The target is a yippee-like protein from Opisthokonta, possibly one domain of a longer chain, belonging to a conserved family of small eukaryotic proteins that bind zinc through cysteines. The site has two neighboring parts: a short helical stretch with an exposed tyrosine, and a loop that mixes acidic, greasy and polar residues. The binder is a 94-residue helical miniprotein.

Target sequence: MGMYDLRYLSNKQVYVCKNCQTHLSSPDDIISKSFQGAYGRAFLFNAVVNLCETGEPEDRNMTTGRHTVVDVMCKKCETVLGWKYKKAHEASQKYKEGKYILEQNLIQTEREALALPLSPSNSPPSERARRQIPTRRRPHDLLTTTI

Starting binder sequence: HINFEEIFEEFSPEELLEFIREKIREFAEIDEVDEEDFERTHLLLSFIFSLRRYLYRNGYEEHEEEIDELDEAAEELIQIIDAKYRRYRRRQQQ

The predicted pose of the binder on its target:
């Protein structure tokens, strides 16, 4: 059974959700690789697919000033993967508006996903995996604590 | 307004990288930046990103070094923007 409304990118390389391999973005949409998220390094992307906003937009005081952000989660597995910048309140930071942070540790390239030495018992035990929503912590809550 | 594609077709990646590095250096040398300076750097960031995406899509394996240099340039520029803004904000509070 397929995932309704999921998009598949035709780019040469694709970033996917580590948990469910849903397509998310591509290396050619990277703006910066040197951001900090809740779980280490994060990438700033110009555009993404198959993500939805979760929760309410929140104002956060970051080292670069006040931003309004909203968590984004994978449409398929509902893992929170990062956030979207809704507003950057400092003039120097407005290049972030409308852009997405994805946690490096929560994504991988599609090539990396295929290279993993996984047992191919991919017969779908997915009914249990699909039910779980492991979004107990949001990245920018942890970011606020670490900054 | 600005059509980067004509520029990408007219100049080599090496020439465009040198232009980018010169503009980053010019911004880094401004002692007291203002909001117009920040706006110009956002245009420069957009230019870097657009060139990077153009090279990535039009021959990644042939342009890997230039793409790596563009990534380094973007990171350097962002770090300079952040440092200059912290100084700018302090001046506004005095």
């Amino acid at each position: 059974m397929g995932m309704y409304d999921l998009r598949y990118l035709s780019n040469k390389q694709v970033y996917v959700c580590k948990n469910c391999q849903t397509h998310l973005s591509s290396p050619d949409d990277i703006i910066s690789k040197s951001f900090q998220g809740a779980y280490g390094r994060a990438f700033l992307f110009n555009a993404v697919v198959n993500l939805c906003e979760t929760g309410e937009p929140e104002d956060r005081n970051m080292t670069t000033g006040r931003h309004t952000v909203v968590d984004v989660m994978c449409k398929k597995c509902e893992t929170v993967l990062g956030w979207k910048y809704k507003k950057a309140h400092e003039a120097s930071q407005k290049y972030k508006e409308g852009k997405y942070i994805l946690e490096q540790n929560l994504i991988q390239t599609e090539r990396e996903a295929l290279a993993l030495p996984l047992s191919p018992s991919n017969s779908p035990p997915s009914e249990r995996a699909r039910r779980q929503i492991p979004t107990r912590r949001r990245p920018h809550d942890l970011l606020t604590t670490t900054i | 307004h600005i059509n980067f594609e004509e520029i990408f077709e007219e100049f080599s990646p090496e020439e465009l990288l040198e232009f980018i590095r010169e503009k980053i250096r010019e911004f880094a040398e401004i002692d007291e930046v203002d909001e117009e300076d920040f706006e110009r750097t956002h245009l420069l960031l957009s230019f870097i990103f657009s060139l990077r995406r153009y090279l990535y899509r039009n021959g990644y394996e042939e342009h890997e070094e230039e793409i790596d240099e563009l990534d380094e340039a973007a990171e350097e520029l962002i770090q300079i923007i952040d440092a200059k803004y912290r100084r700018y904000r302090r001046r506004q509070q005095q």

On the target, the helical stretch is A91 to Y95, with E90 just before it, and the loop runs from P27 to S34, with N46 close by. The starting binder met them with its third and fourth helices. On helix 3, E35, F38, H42 and L45 lay along the target's helix, while F49, R52, R53, Y56 and R57 faced the loop. On helix 4, E75 hydrogen-bonded with the loop at S32, K33 and S34, while I78, I81, D82 and Y85 covered E90 and the helix. Every structure here is a computed model, and the effects on binding are predictions too, any of which could be mistaken.

The first design carried the mutation Y85L, on the binder's helix 4. It was predicted to be strongly deleterious, so the starting binder stayed the working design. Y85 had rested against the target's E90 and S92. With leucine there, the model could not place the binder reliably, so no new contacts can be read. The loss may reflect the smaller side chain, which has no aromatic ring and no hydroxyl.

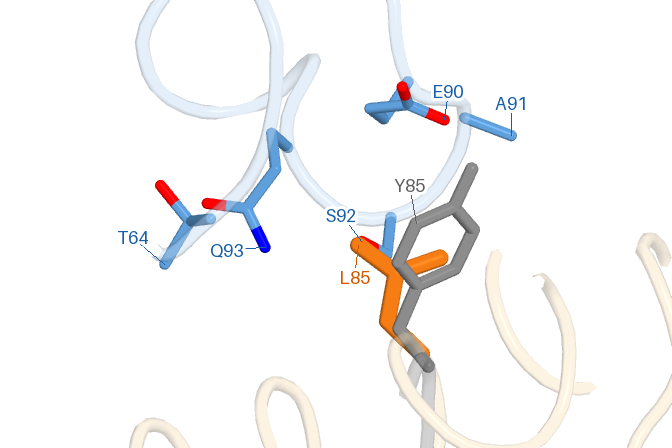
Close-up of Y85L, with the variant laid onto the earlier design's pose, near target residues T64, E90, A91, S92 and Q93; the old side chain is gray, the new one orange and the target blue. Throughout, dashed lines are the polar contacts of just the one model drawn; the text follows the consensus of the predictions, so the two can differ.

The next design combined H42L + F49R, both on helix 3. The pair was predicted to be strongly deleterious, and the working design did not change. H42 had hydrogen-bonded to the backbone of the target's S92 and touched K94 and Y95, while F49 had sat against D29, I30, I31 and N46. Neither new residue could be placed with confidence. Leucine cannot make the side-chain hydrogen bond and arginine puts a charge where a greasy ring had been, so either change could have hurt; the design does not separate them.

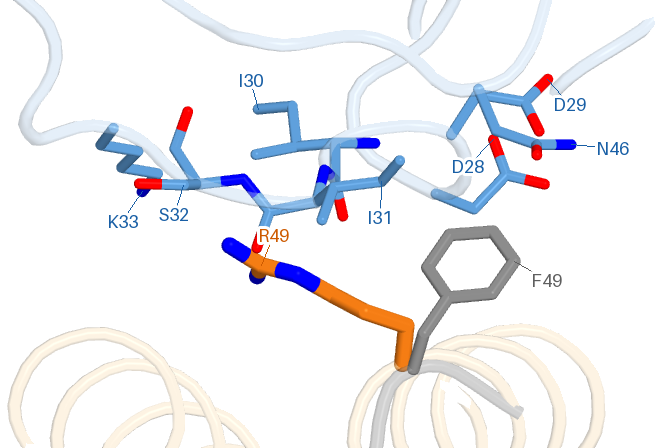
Close-up of F49R, with the variant laid onto the earlier design's pose, near target residues D28, D29, I30, I31, S32, K33 and N46.

S46E, also on helix 3, was then tried and was predicted to be neutral, so it was not carried forward. Neither the serine nor the glutamate held a steady contact with the target. That probably explains why adding a negative charge here made so little difference.

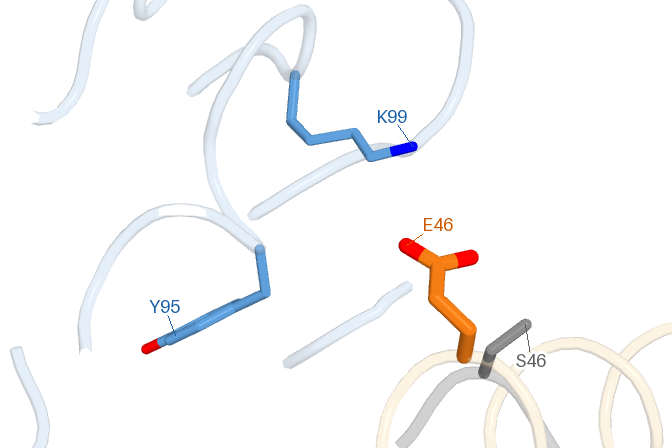
Close-up of S46E, with target residues Y95 and K99.

I81V changed a helix 4 residue that lay against the target's S92. The mutation was predicted to be strongly deleterious, and the working design stood. Valine is as greasy as isoleucine but one carbon smaller, so a slightly poorer fill is a possible cause. Still, one contact with S92 hardly accounts for so large a drop, and the variant's own placement was too uncertain to show more.

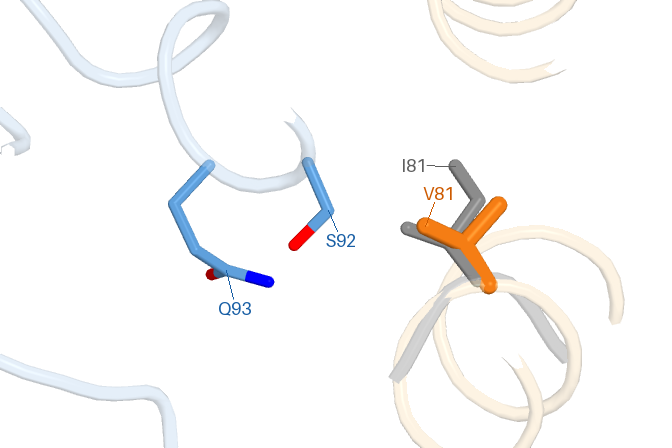
Close-up of I81V, with the variant laid onto the earlier design's pose, near target residues S92 and Q93.

The design with R53N + R89L changed one arginine on helix 3 and another near the end of helix 4. Together they were predicted to be strongly deleterious, and neither was kept. R53 had formed a salt bridge with the target's D29 and touched D28, whereas R89 had no steady contact. Asparagine carries no charge, so losing the attraction to the acidic loop is a plausible reason. R89L changed at the same time, however, and its share is unknown.

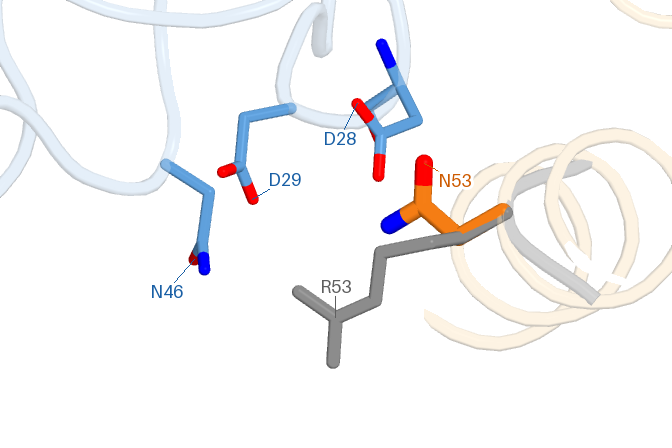
Close-up of R53N, with the variant laid onto the earlier design's pose, near target residues D28, D29 and N46.

R52Q altered the neighboring arginine on helix 3 and was predicted to be strongly deleterious, leaving the working design as it was. R52 had hydrogen-bonded to the backbone of the target's P27, while its positive charge sat near that of K33. Removing the charge would have eased that repulsion, yet the prediction still fell sharply. Perhaps the shorter glutamine could not replace the arginine's hold on P27, though without a dependable pose this remains a guess.

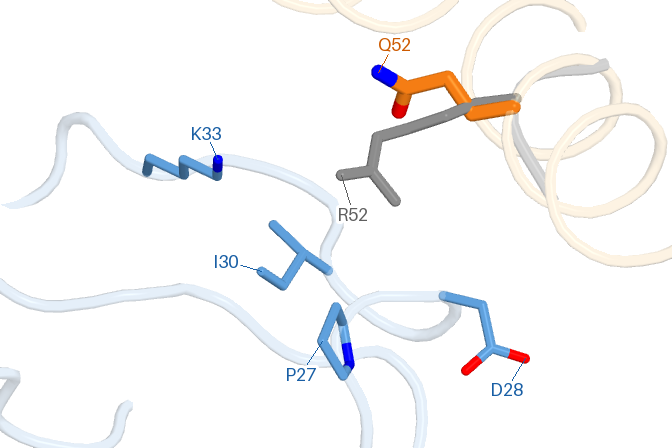
Close-up of R52Q, with the variant laid onto the earlier design's pose, near target residues P27, D28, I30 and K33.

R86S, on helix 4, was predicted to be strongly deleterious as well, and it was dropped. Here the contacts offer no explanation: neither the arginine nor the serine touched the target steadily. The mutation swaps a long, charged side chain for a small, neutral one, but how that would weaken binding is not visible in the models.

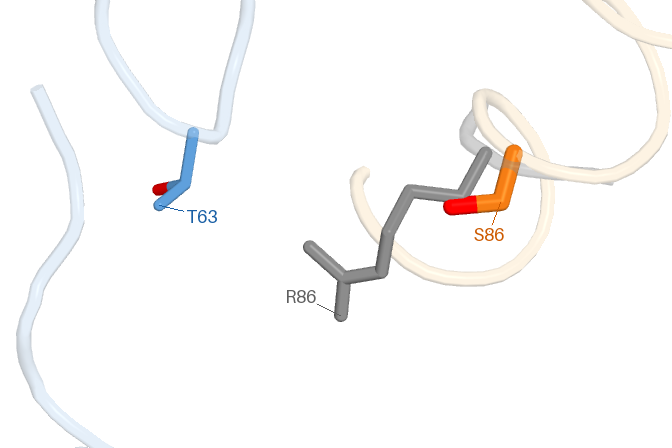
Close-up of R86S, with target residue T63.

E75P was placed on helix 4, where the glutamate met the target's loop. It was predicted to be strongly deleterious, and the working design was retained. E75 had hydrogen-bonded to S32, S34 and the backbone of K33. Proline has no polar side-chain group with which to replace any of those bonds, a likely reason for the loss, although the variant could not be positioned with confidence.

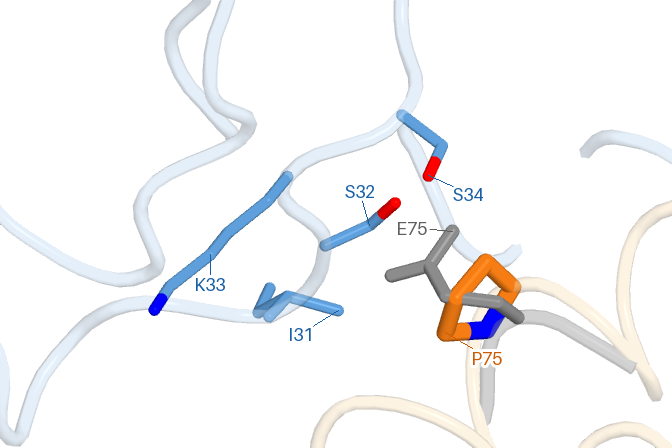
Close-up of E75P, with the variant laid onto the earlier design's pose, near target residues I31, S32, K33 and S34.

The design with H42N + F49I returned to two helix 3 positions that had been changed together before. This pair was predicted to be beneficial, and both mutations were carried into the new working design. N42 hydrogen-bonded to the backbone of A91, S92 and Y95 on the target, where H42 had reached only that of S92, and it still touched Y95. I49 kept its contact with I31 but gave up those with D29, I30 and N46. The binder also shifted in its pose, and R52 no longer sat near K33. A small polar residue at 42 appears to suit the exposed backbone there, but the two mutations came together, so the gain cannot be assigned to either.

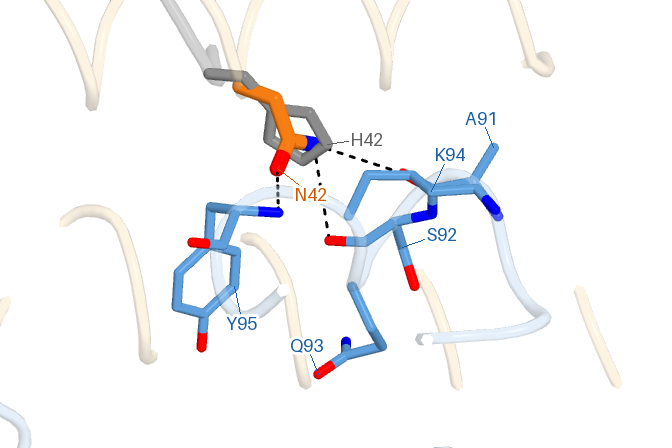
Close-up of H42N, with target residues A91, S92, Q93, K94 and Y95.

Y85L was then tested again, this time on the binder carrying N42 and I49. It was predicted to be beneficial and became part of the working design. In the shifted pose Y85 had touched T64, E90 and S92 of the target; L85 kept all three and added Q93. Contacts also appeared with the target's C-terminal tail: E10 formed a salt bridge with R137, L43 met T146 and L44 met I147. Leucine's smaller, greasy side chain seems to fit this pose. Since the same mutation had looked harmful on the starting binder, its value evidently depends on the surrounding design.

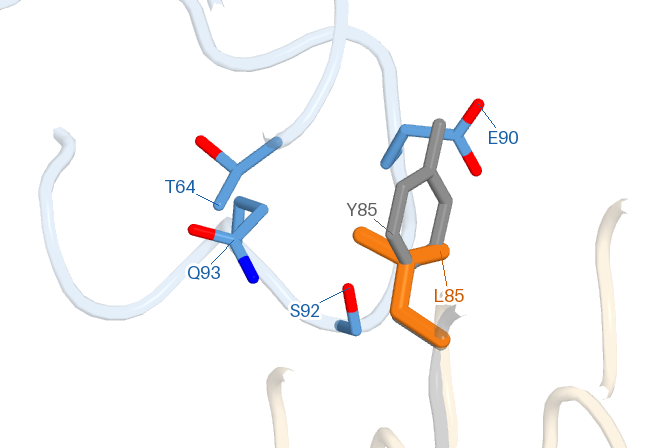
Close-up of Y85L, with the old binder laid onto the new pose, near target residues T64, E90, S92 and Q93.

I78F enlarged a helix 4 residue that lay against the target's Y95. It was predicted to be strongly deleterious, and the working design kept its isoleucine. F78 held on to Y95 and even gained I31, but the pose moved, and the binder lost the E10 salt bridge with R137 and F11's contacts with R137 and R138. The bulkier ring may have gained locally while pushing the binder away from the tail.

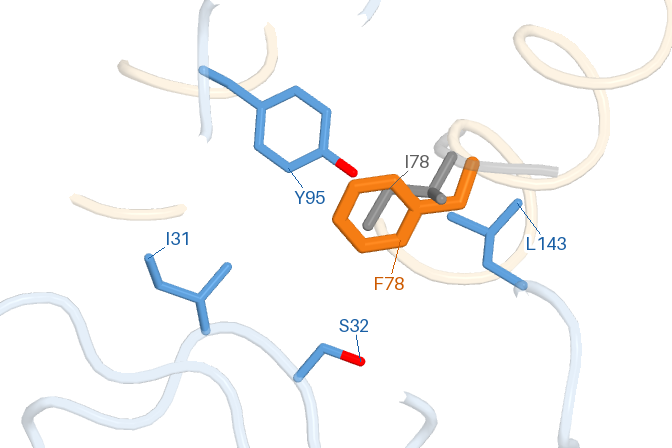
Close-up of I78F, with the old binder laid onto the new pose, near target residues I31, S32, Y95 and L143.

Y56F + E61D paired a mutation on helix 3 with one at the start of helix 4. The combination was predicted to be neutral and was not adopted. F56 kept the tyrosine's contacts with P27 and D28 on the target, so the hydroxyl seems to matter little. D61, one carbon shorter than glutamate, lost the salt bridge with K12 and made only slight contact with K12 and S123. R57 also lost its contact with D28 and its salt bridge with D29. That these losses cost so little overall suggests that not every charged pair in the model is essential.

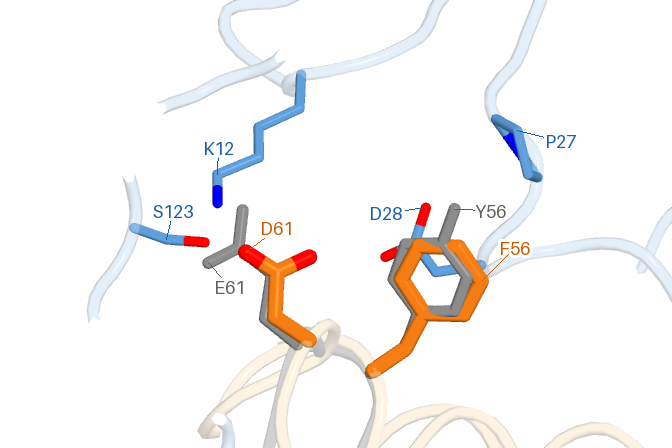
Close-up of Y56F and E61D, with target residues K12, P27, D28 and S123.

E66D, on helix 4, was predicted to be neutral and was left out. Neither residue made a steady contact with the target, and the negative charge was preserved, so a small effect is unsurprising.

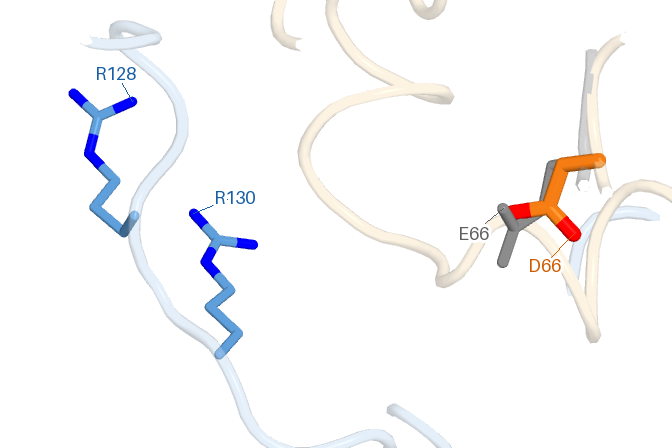
Close-up of E66D, with target residues R128 and R130.

I2Q + R53Q joined a mutation in the binder's N-terminal loop to one on helix 3. The pair was predicted to be strongly deleterious, and the working design was unchanged. I2 had touched the target's T146, and Q2 had no steady contact. Q53 replaced the salt bridge to D29 with a hydrogen bond, while R52 gained a contact with D28. The pose shifted too, and the tail contacts of E10 and F11 with R137 and R138 disappeared. Losing a greasy contact at 2 or a charge at 53 could each have contributed, but the design cannot tell them apart.

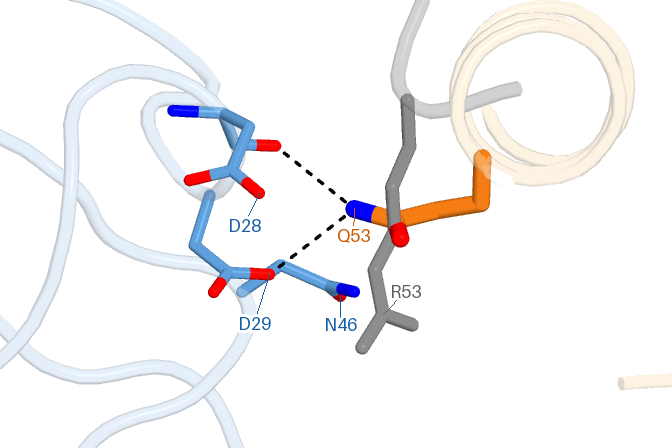
Close-up of R53Q, with target residues D28, D29 and N46.

L16F + F19V changed two greasy residues on helix 2 and was predicted to be neutral, so the working design kept L16 and F19. L16 had rested on the target's P139, and F19 on P139, H140, L143 and I147; neither replacement held a steady contact. The pose shifted, and F11 lost R137 and L142 while L44 lost I147. The contacts do not explain why so many losses left the prediction level, though this part of the tail may simply add little.

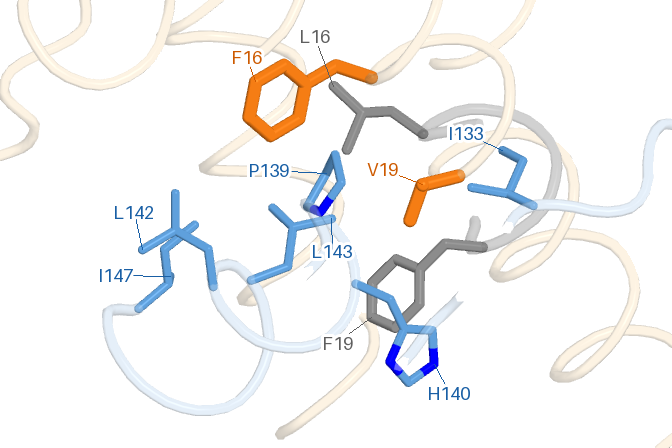
Close-up of F19V and L16F, with target residues I133, P139, H140, L142, L143 and I147.

The best design overall was therefore the starting binder with H42N + F49I + Y85L, and its predicted binding was far better than that of the start.

Final binder sequence: HINFEEIFEEFSPEELLEFIREKIREFAEIDEVDEEDFERTNLLLSFIISLRRYLYRNGYEEHEEEIDELDEAAEELIQIIDAKLRRYRRRQQQ

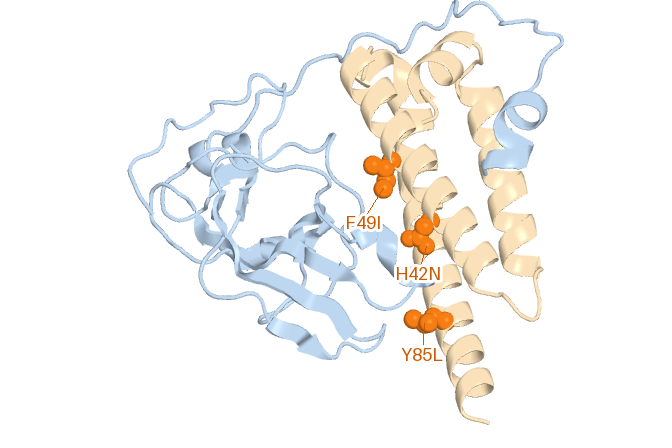
The whole final complex, with the target in pale blue, the binder in pale orange and the side chains that differ from the start as orange spheres.

The predictions favor a binder that treats this target as three linked surfaces. Along the target's A91 to Y95 helix, they favor a small polar residue at binder position 42 to bond with exposed backbone, and isoleucine at 78 and 81, since a larger ring at the first and a slightly smaller side chain at the second were both predicted to be costly. Leucine at 85 is favored only alongside N42 and I49; on the original binder, tyrosine was preferred.

At the acidic loop, the predictions favor arginine at 52, and probably at 53, where both neutral replacements did badly but never alone. Glutamate at 75 suits the polar stretch from S32 to S34, and proline there is best avoided. Position 49 appears to accept a greasy residue beside I31, while arginine is doubtful, having been tried only together with H42L.

Against the C-terminal tail, the final model places greasy residues at 2, 7, 11, 16, 19, 43, 44 and 47, with E10 paired to R137. Their importance is less certain, because changing 16 and 19 together was predicted to be neutral. Positions 46 and 66 tolerated the changes tried, as did 56 and 61 together, but R86 is a warning that a residue without steady target contacts can still matter.